Substitutions in a minibinder against a Puccinia sorghi DUF4219 protein

The target was the DUF4219 domain-containing protein from Puccinia sorghi.

Target sequence: MEKLDLIYLKLAIDSVPVLTQDNYSIWHTRILNYFDILKIKDYFLEGKGAISKDDSRNVRTILTAKIDASVHANVITHLNKDGALLIWKAIINFFASQHAN

Starting binder sequence: MLEELERELREIEEIAREIEELSPDEEERKALRKIVKAARDFFQEIKAAFEAKGSKRGNGKLSEEELEEIRSQLRMFEEFKEQFEEYRDEAQ

A model of the two together, with the target as the first chain:
């Protein structure tokens, strides 16, 4: 059972496409699946609970690795680069300002 | 290349079915079904995306960057299949 969790986690991470202007819906769905596997989805969607420093670091790493350079330039700042939730909100707000989601 | 990716997915599904058939644990069976569904959904989204890109170019031909992305996805599925094979072998 624990090994199945690791297998699922690797699939979830590897399945996240690099975020561009053309694939936000797929990217968003895949990131939420990743959060669900880590059991931190409520933190990012509802602000409920807390996440570990390790989870925060991992999420920051995945979010920055899975966005295209042009999206990165528009979203990541020195003010939010250390906050997983801040980065997440910045990405969501960026795409909300461009489309109705 | 998408045919190779689909073949890997089908092998993954077969391995998962073999594990599921022998598993007395409902939570394990549920987890396997969830994982396999995610992998199938992933394949379908990639297939749709790259078929649309080929159609958009008017000749169905993918760029070298697009081909390399499919190769990367194939490597990912091959590794995923190996993890399932290992899990099956250890679960005996």

All structures and outcomes below were predicted computationally, and none has been tested by experiment.

The first design changed the binder's L to W at position 32 and ranked far worse than the start. L32, in the second helix, had rested against the target's L4, whereas the W variant could not be placed on the target with confidence. The large ring may have been too bulky for this spot.

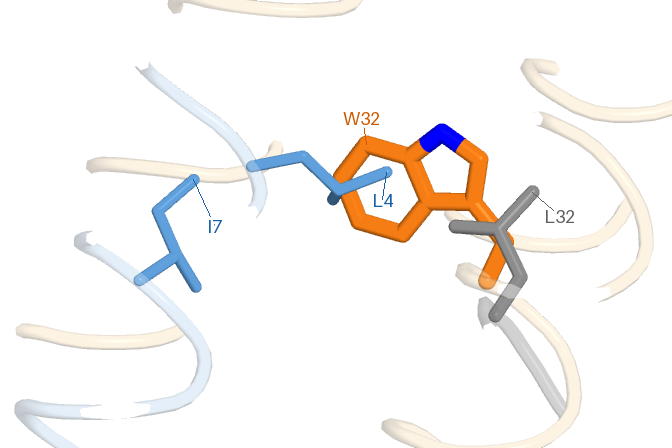
L to W at position 32 near target L4 and I7, with the old side chain gray, the new one orange and target residues blue. Here and below, any dashes link polar atoms that lie close in one sampled model; some don't hold up in repeat predictions, and the text doesn't count them.

Changing F to R at position 42, also in the second helix, gave a design that ranked worse. F42 had packed against target S15 and R30. R42 touched only R30 and brought a positive charge close to it, so repulsion was a likely cause.

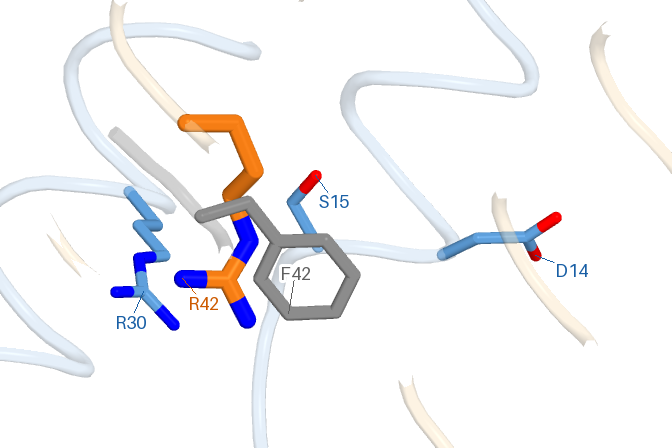
F to R at position 42, with target D14, S15 and R30.

The next design combined A to L at position 38, F to K at position 84 and Y to S at position 87. It ranked far worse and had no reliable placement. Binder A38 had only grazed target Y8 and L11, but in the third helix F84 had covered target I7, and Y87 had covered K3, L4 and I7. Stripping both rings from this largely nonpolar patch was a plausible cause.

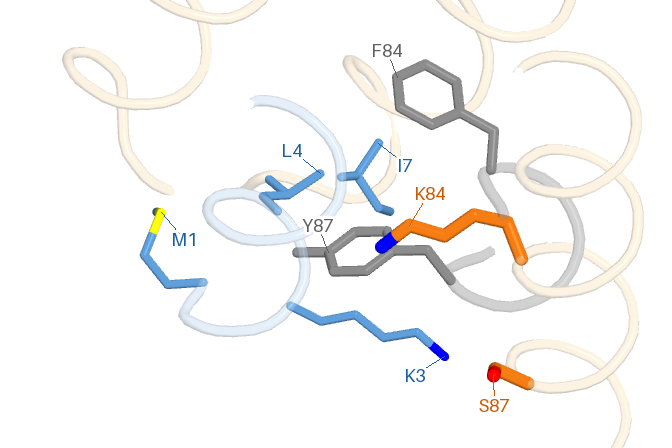
Y to S at position 87 and F to K at position 84, overlaid on the earlier design's pose, with target M1, K3, L4 and I7.

On its own, A to L at position 38 ranked better and became the running best. The longer side chain reached target Y8, L11, A12 and R30, apparently filling space that alanine had left empty. Nearby, binder F42 shifted from R30 to D14, and I35 lost target L4. The result pointed to the substitutions at 84 and 87 as the source of the previous drop.

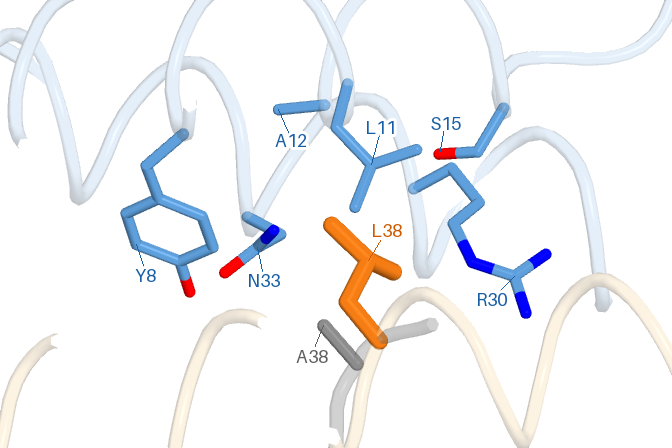
A to L at position 38, with target Y8, L11, A12, S15, R30 and N33.

With L to E at position 32, the design ranked about the same, and the running best was kept. E32 still lay against target L4, which binder A31 and I35 now also touched, while L38 lost target R30. The position seemed to accept a flexible, charged side chain more readily than the bulk of tryptophan.

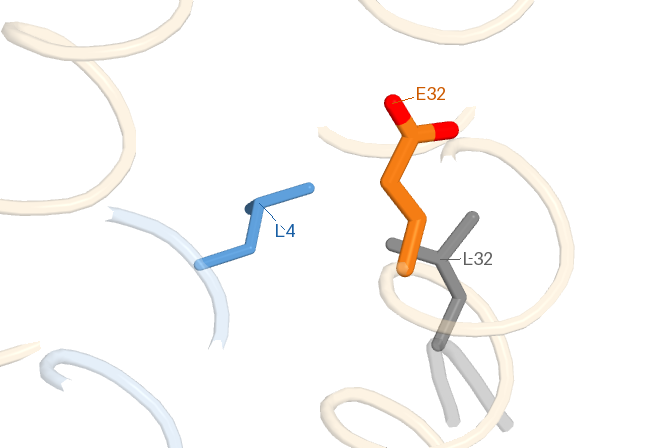
L to E at position 32, with target L4.

A design pairing F to V at position 42 with F to A at position 80 ranked better, and both were carried forward. F42 had packed against target D14 and S15, whereas V42 only brushed S15 and R30. A80 gave up the phenylalanine's contacts with I7 and L11, but binder I35 gained I7, M76 gained L11 and A31 gained L4. Removing the rings may have let the helices settle more favorably, though neither substitution was tested alone.

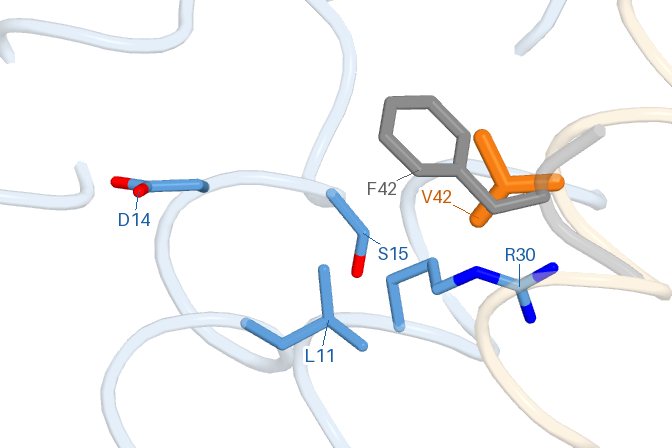
F to V at position 42, with target L11, D14, S15 and R30.

Substituting I to W at position 35 and E to G at position 45 made the design rank far worse. I35 had sat against target L4, I7 and Y8; W35 traded L4 for L11 and hydrogen bonded to the I7 backbone. G45 lost the glutamate's salt bridge with target R30 and most of its contact with I26. That loss, the tendency of glycine to weaken helices and the bulk at 35 could each have contributed.

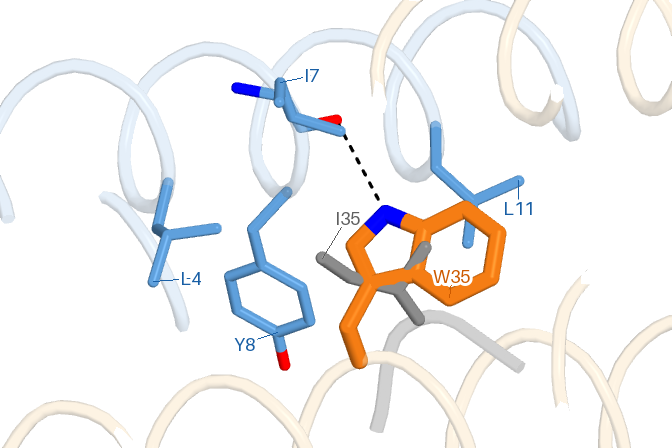
I to W at position 35, with target L4, I7, Y8 and L11.

I to L at position 35, together with Y to S at position 87, also ranked far worse, leaving the binder without a dependable position on the target. Y87 had packed against target K3 and L4 and hydrogen bonded to the M1 backbone, a reach that serine lacks. S87 had now appeared twice with this outcome, although the altered branching at 35 could also have mattered.

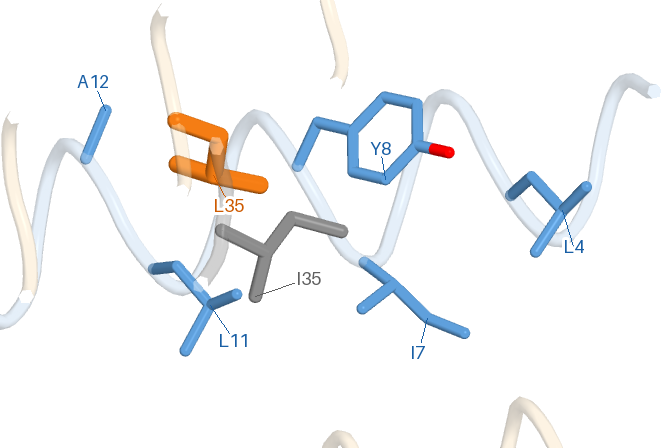
I to L at position 35, with target L4, I7, Y8, L11 and A12.

Two substitutions in the third helix, I to L at position 70 and M to V at position 76, ranked better and formed the new running best. Neither residue at 70 held a lasting target contact. M76 had touched target L11, D14 and S15, and V76 kept only D14. In the second helix, however, V42 gained target S15, A49 gained I26, and K53 hydrogen bonded to the D22 backbone. A small repositioning may have extended the interface toward that target loop.

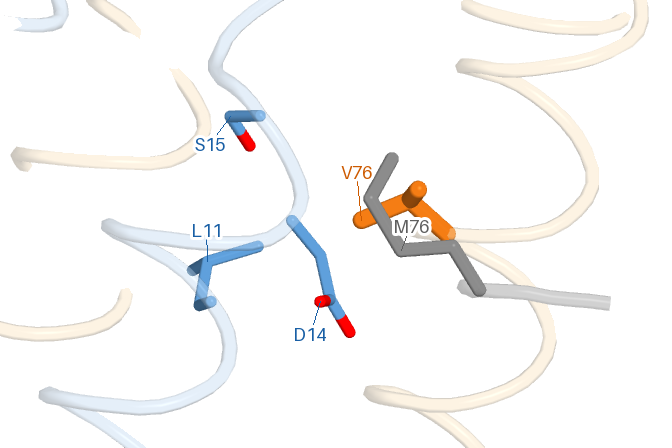
M to V at position 76, with target L11, D14 and S15.

The design with V to L at position 42 and Q to S at position 83 ranked worse. L42 added target L11 to the valine's contacts with S15 and R30, and S83 still touched I7. Elsewhere, binder K53 lost its hydrogen bond to D22 and Q73 lost S15. The larger residue at 42 may have nudged the binder away, but its effect could not be separated from that of S83.

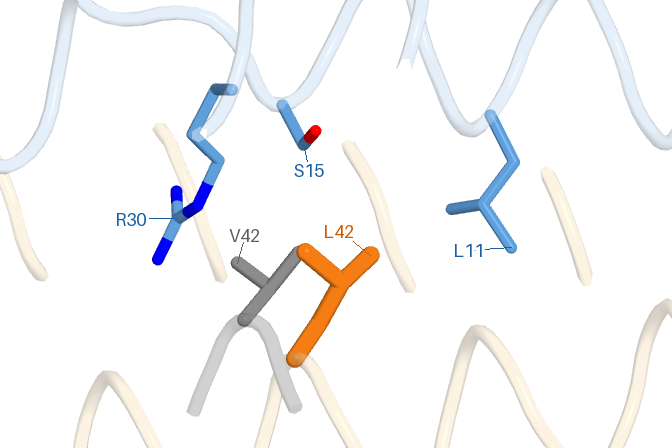
V to L at position 42, with target L11, S15 and R30.

A worse ranking also followed L to H at position 38 with A to Y at position 49. H38 retained target Y8, L11 and A12 and added a hydrogen bond to N33. Y49 kept I26, reached N23 and hydrogen bonded to the D22 backbone. Binder I35 lost target I7, however, and E69 lost P17. The new bonds may not have repaid the cost of putting polar histidine in a mostly nonpolar site.

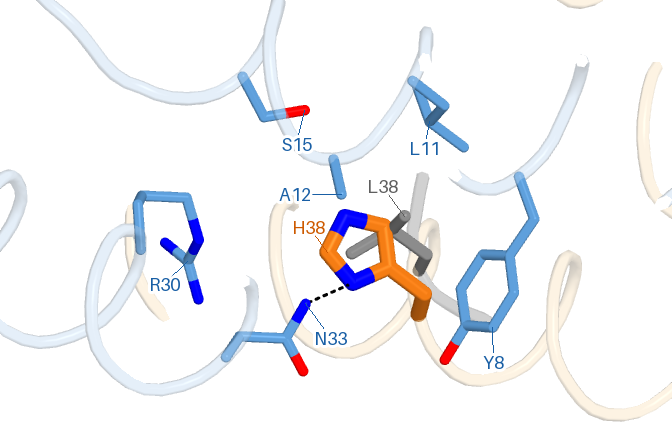
L to H at position 38, with target Y8, L11, A12, S15, R30 and N33.

When E to W at position 28 was combined with I to T at position 35, the design ranked worse. W28 added target L4 to the glutamate's contact with M1, but T35 held only Y8, losing L4 and I7. Threonine is branched like isoleucine but smaller and polar, and it probably covered this patch less well.

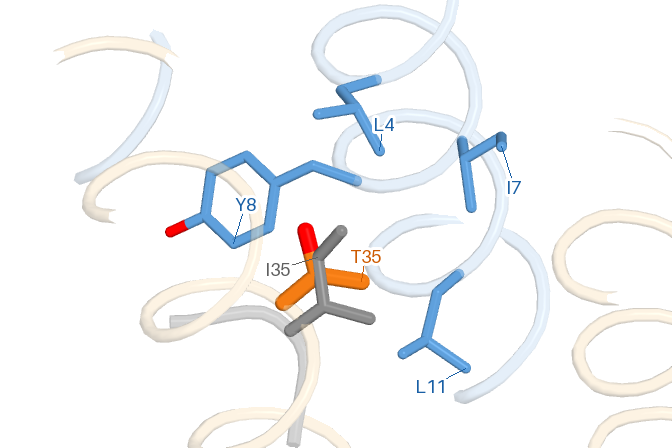
I to T at position 35, with target L4, I7, Y8 and L11.

A to R at position 39 and E to R at position 90 together ranked far worse. A39 had scarcely reached target L11, while R39 hydrogen bonded to its backbone and to S15. At the end of the third helix, R90 replaced a salt bridge to target K3 with a pairing of positive charges. Repulsion there, or crowding by R39, could have outweighed the new bonds.

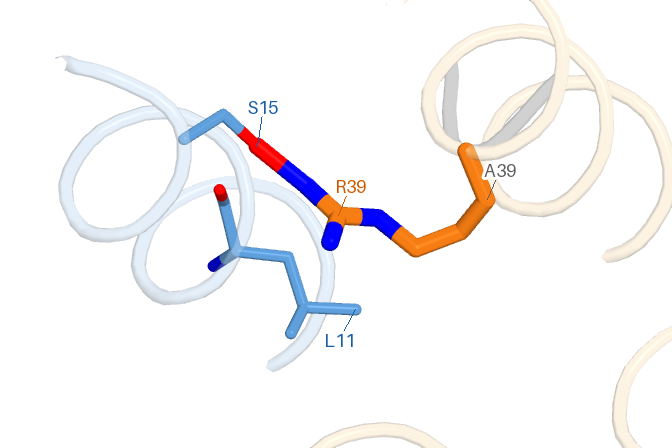
A to R at position 39, with target L11 and S15.

The design carrying I to F at position 46 and A to P at position 49 ranked far worse. I46 had grazed target I26 and A49 had packed against it, but neither replacement kept a stable target contact. The bond from binder K53 to target D22 also disappeared. Proline lacks the backbone hydrogen that a helix needs and may have distorted this stretch.

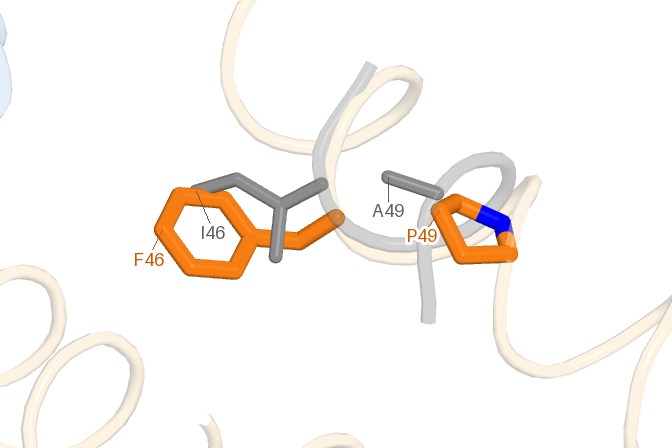
A to P at position 49 and I to F at position 46, with the old binder overlaid on the new pose and no target residue near enough to draw.

V to M at position 76 with A to V at position 80 left the ranking about level, and neither was kept. M76 regained target L11 and S15, and V80 packed against L11 where alanine had only skimmed it. Binder A49 and K53 lost their contacts with target I26 and D22, so gains in one region may have offset losses in another.

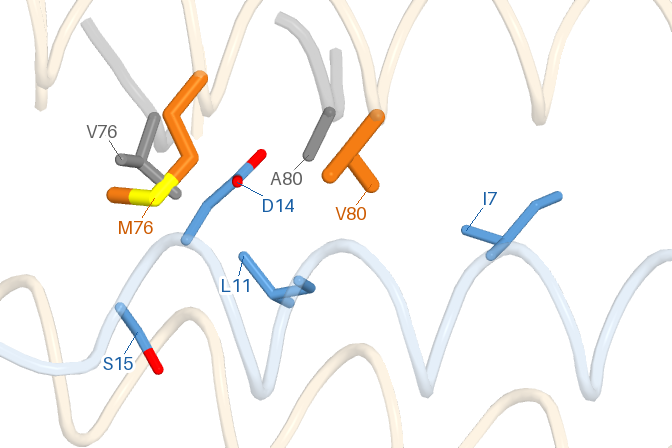
V to M at position 76 and A to V at position 80, with target I7, L11, D14 and S15.

The next design changed E to D at position 45, A to W at position 49 and K to R at position 53. It ranked better and became the running best. D45 preserved the salt bridge with target R30 and picked up I26. W49 left I26 to pack against N23 and hydrogen bond to the D22 backbone, while R53 replaced the lysine's backbone bond with packing and a salt bridge to D22. The three appeared to complement the target's charges and loop, but their individual shares were unresolved. Y49 had made similar contacts earlier, so an aromatic ring here did not guarantee a gain.

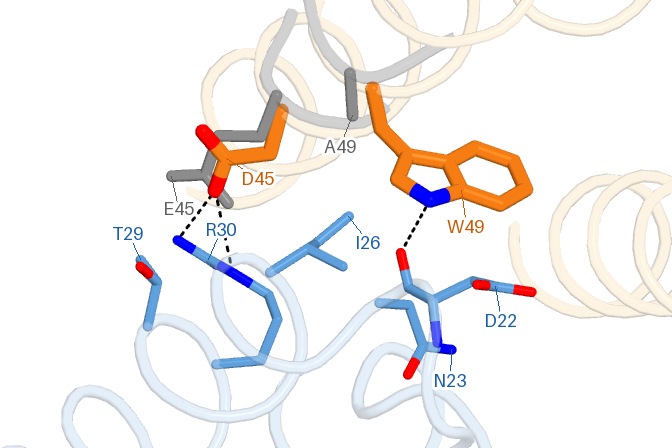
E to D at position 45 and A to W at position 49, with target D22, N23, I26, T29 and R30.

Introducing I to R at position 35 and E to Q at position 90 yielded a design that ranked far worse, with no trustworthy placement. The first put a charge where isoleucine had met target L4, I7 and Y8, and the second removed the charge that had paired with target K3. Either could have unsettled this end of the interface.

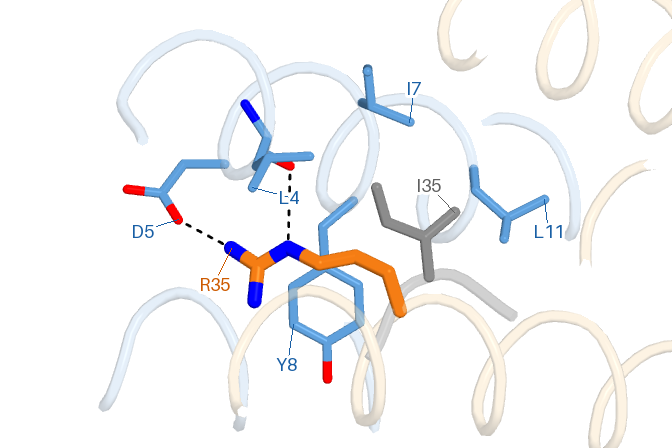
I to R at position 35, with target L4, D5, I7, Y8 and L11.

I to Y at position 35 with D to W at position 41 likewise ranked far worse. Y35 exchanged target L4 for L11, as tryptophan had. D41 had only brushed target R30, whereas W41 packed against T29, R30 and N33. Binder W49 lost its hydrogen bond to D22 and R53 lost its contacts there, suggesting that the added bulk had tilted the helix away from the loop.

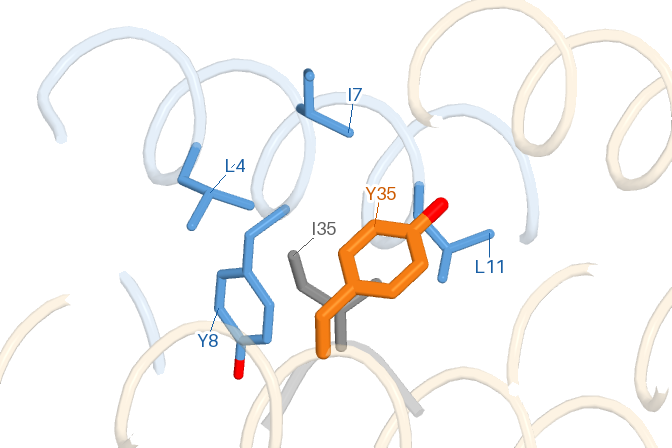
I to Y at position 35, with target L4, I7, Y8 and L11.

The best design overall was the one that introduced D45, W49 and R53, and it also carried L38, V42, L70, V76 and A80. It ranked far better than the start, and its interface was predicted with confidence.

Final binder sequence: MLEELERELREIEEIAREIEELSPDEEERKALRKIVKLARDVFQDIKAWFEARGSKRGNGKLSEEELEELRSQLRVFEEAKEQFEEYRDEAQ

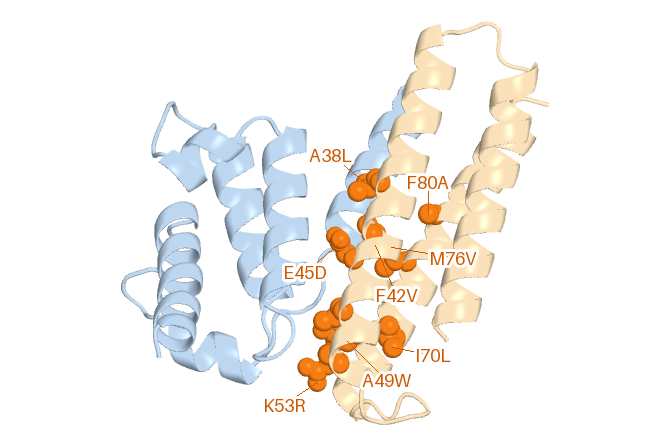
The final complex, with the target pale blue, the binder pale orange and side chains that differ from the start as orange spheres.

The predictions favored nonpolar side chains of moderate size against target L4, I7, Y8, L11 and A12, supplied by binder I35 and L38, with aromatic F84 and Y87 alongside. L38 was the only gain traced to a single substitution. Every design that replaced I35 ranked worse or far worse, though each carried a second substitution. Compact residues at 42, 76 and 80 accompanied better rankings. Around this core, the favored arrangement placed acidic residues at 45 and 90 opposite target R30 and K3, with W49 and basic R53 at the D22 loop.

The predictions weighed against positive charges facing R30 or K3, tryptophan at 32, bulky or polar residues at 35, serine at 87, and glycine or proline in the second helix, although most of these were seen only in combination. Extra contacts at one position often came with losses elsewhere, and the favored designs kept both the nonpolar patch and the loop engaged.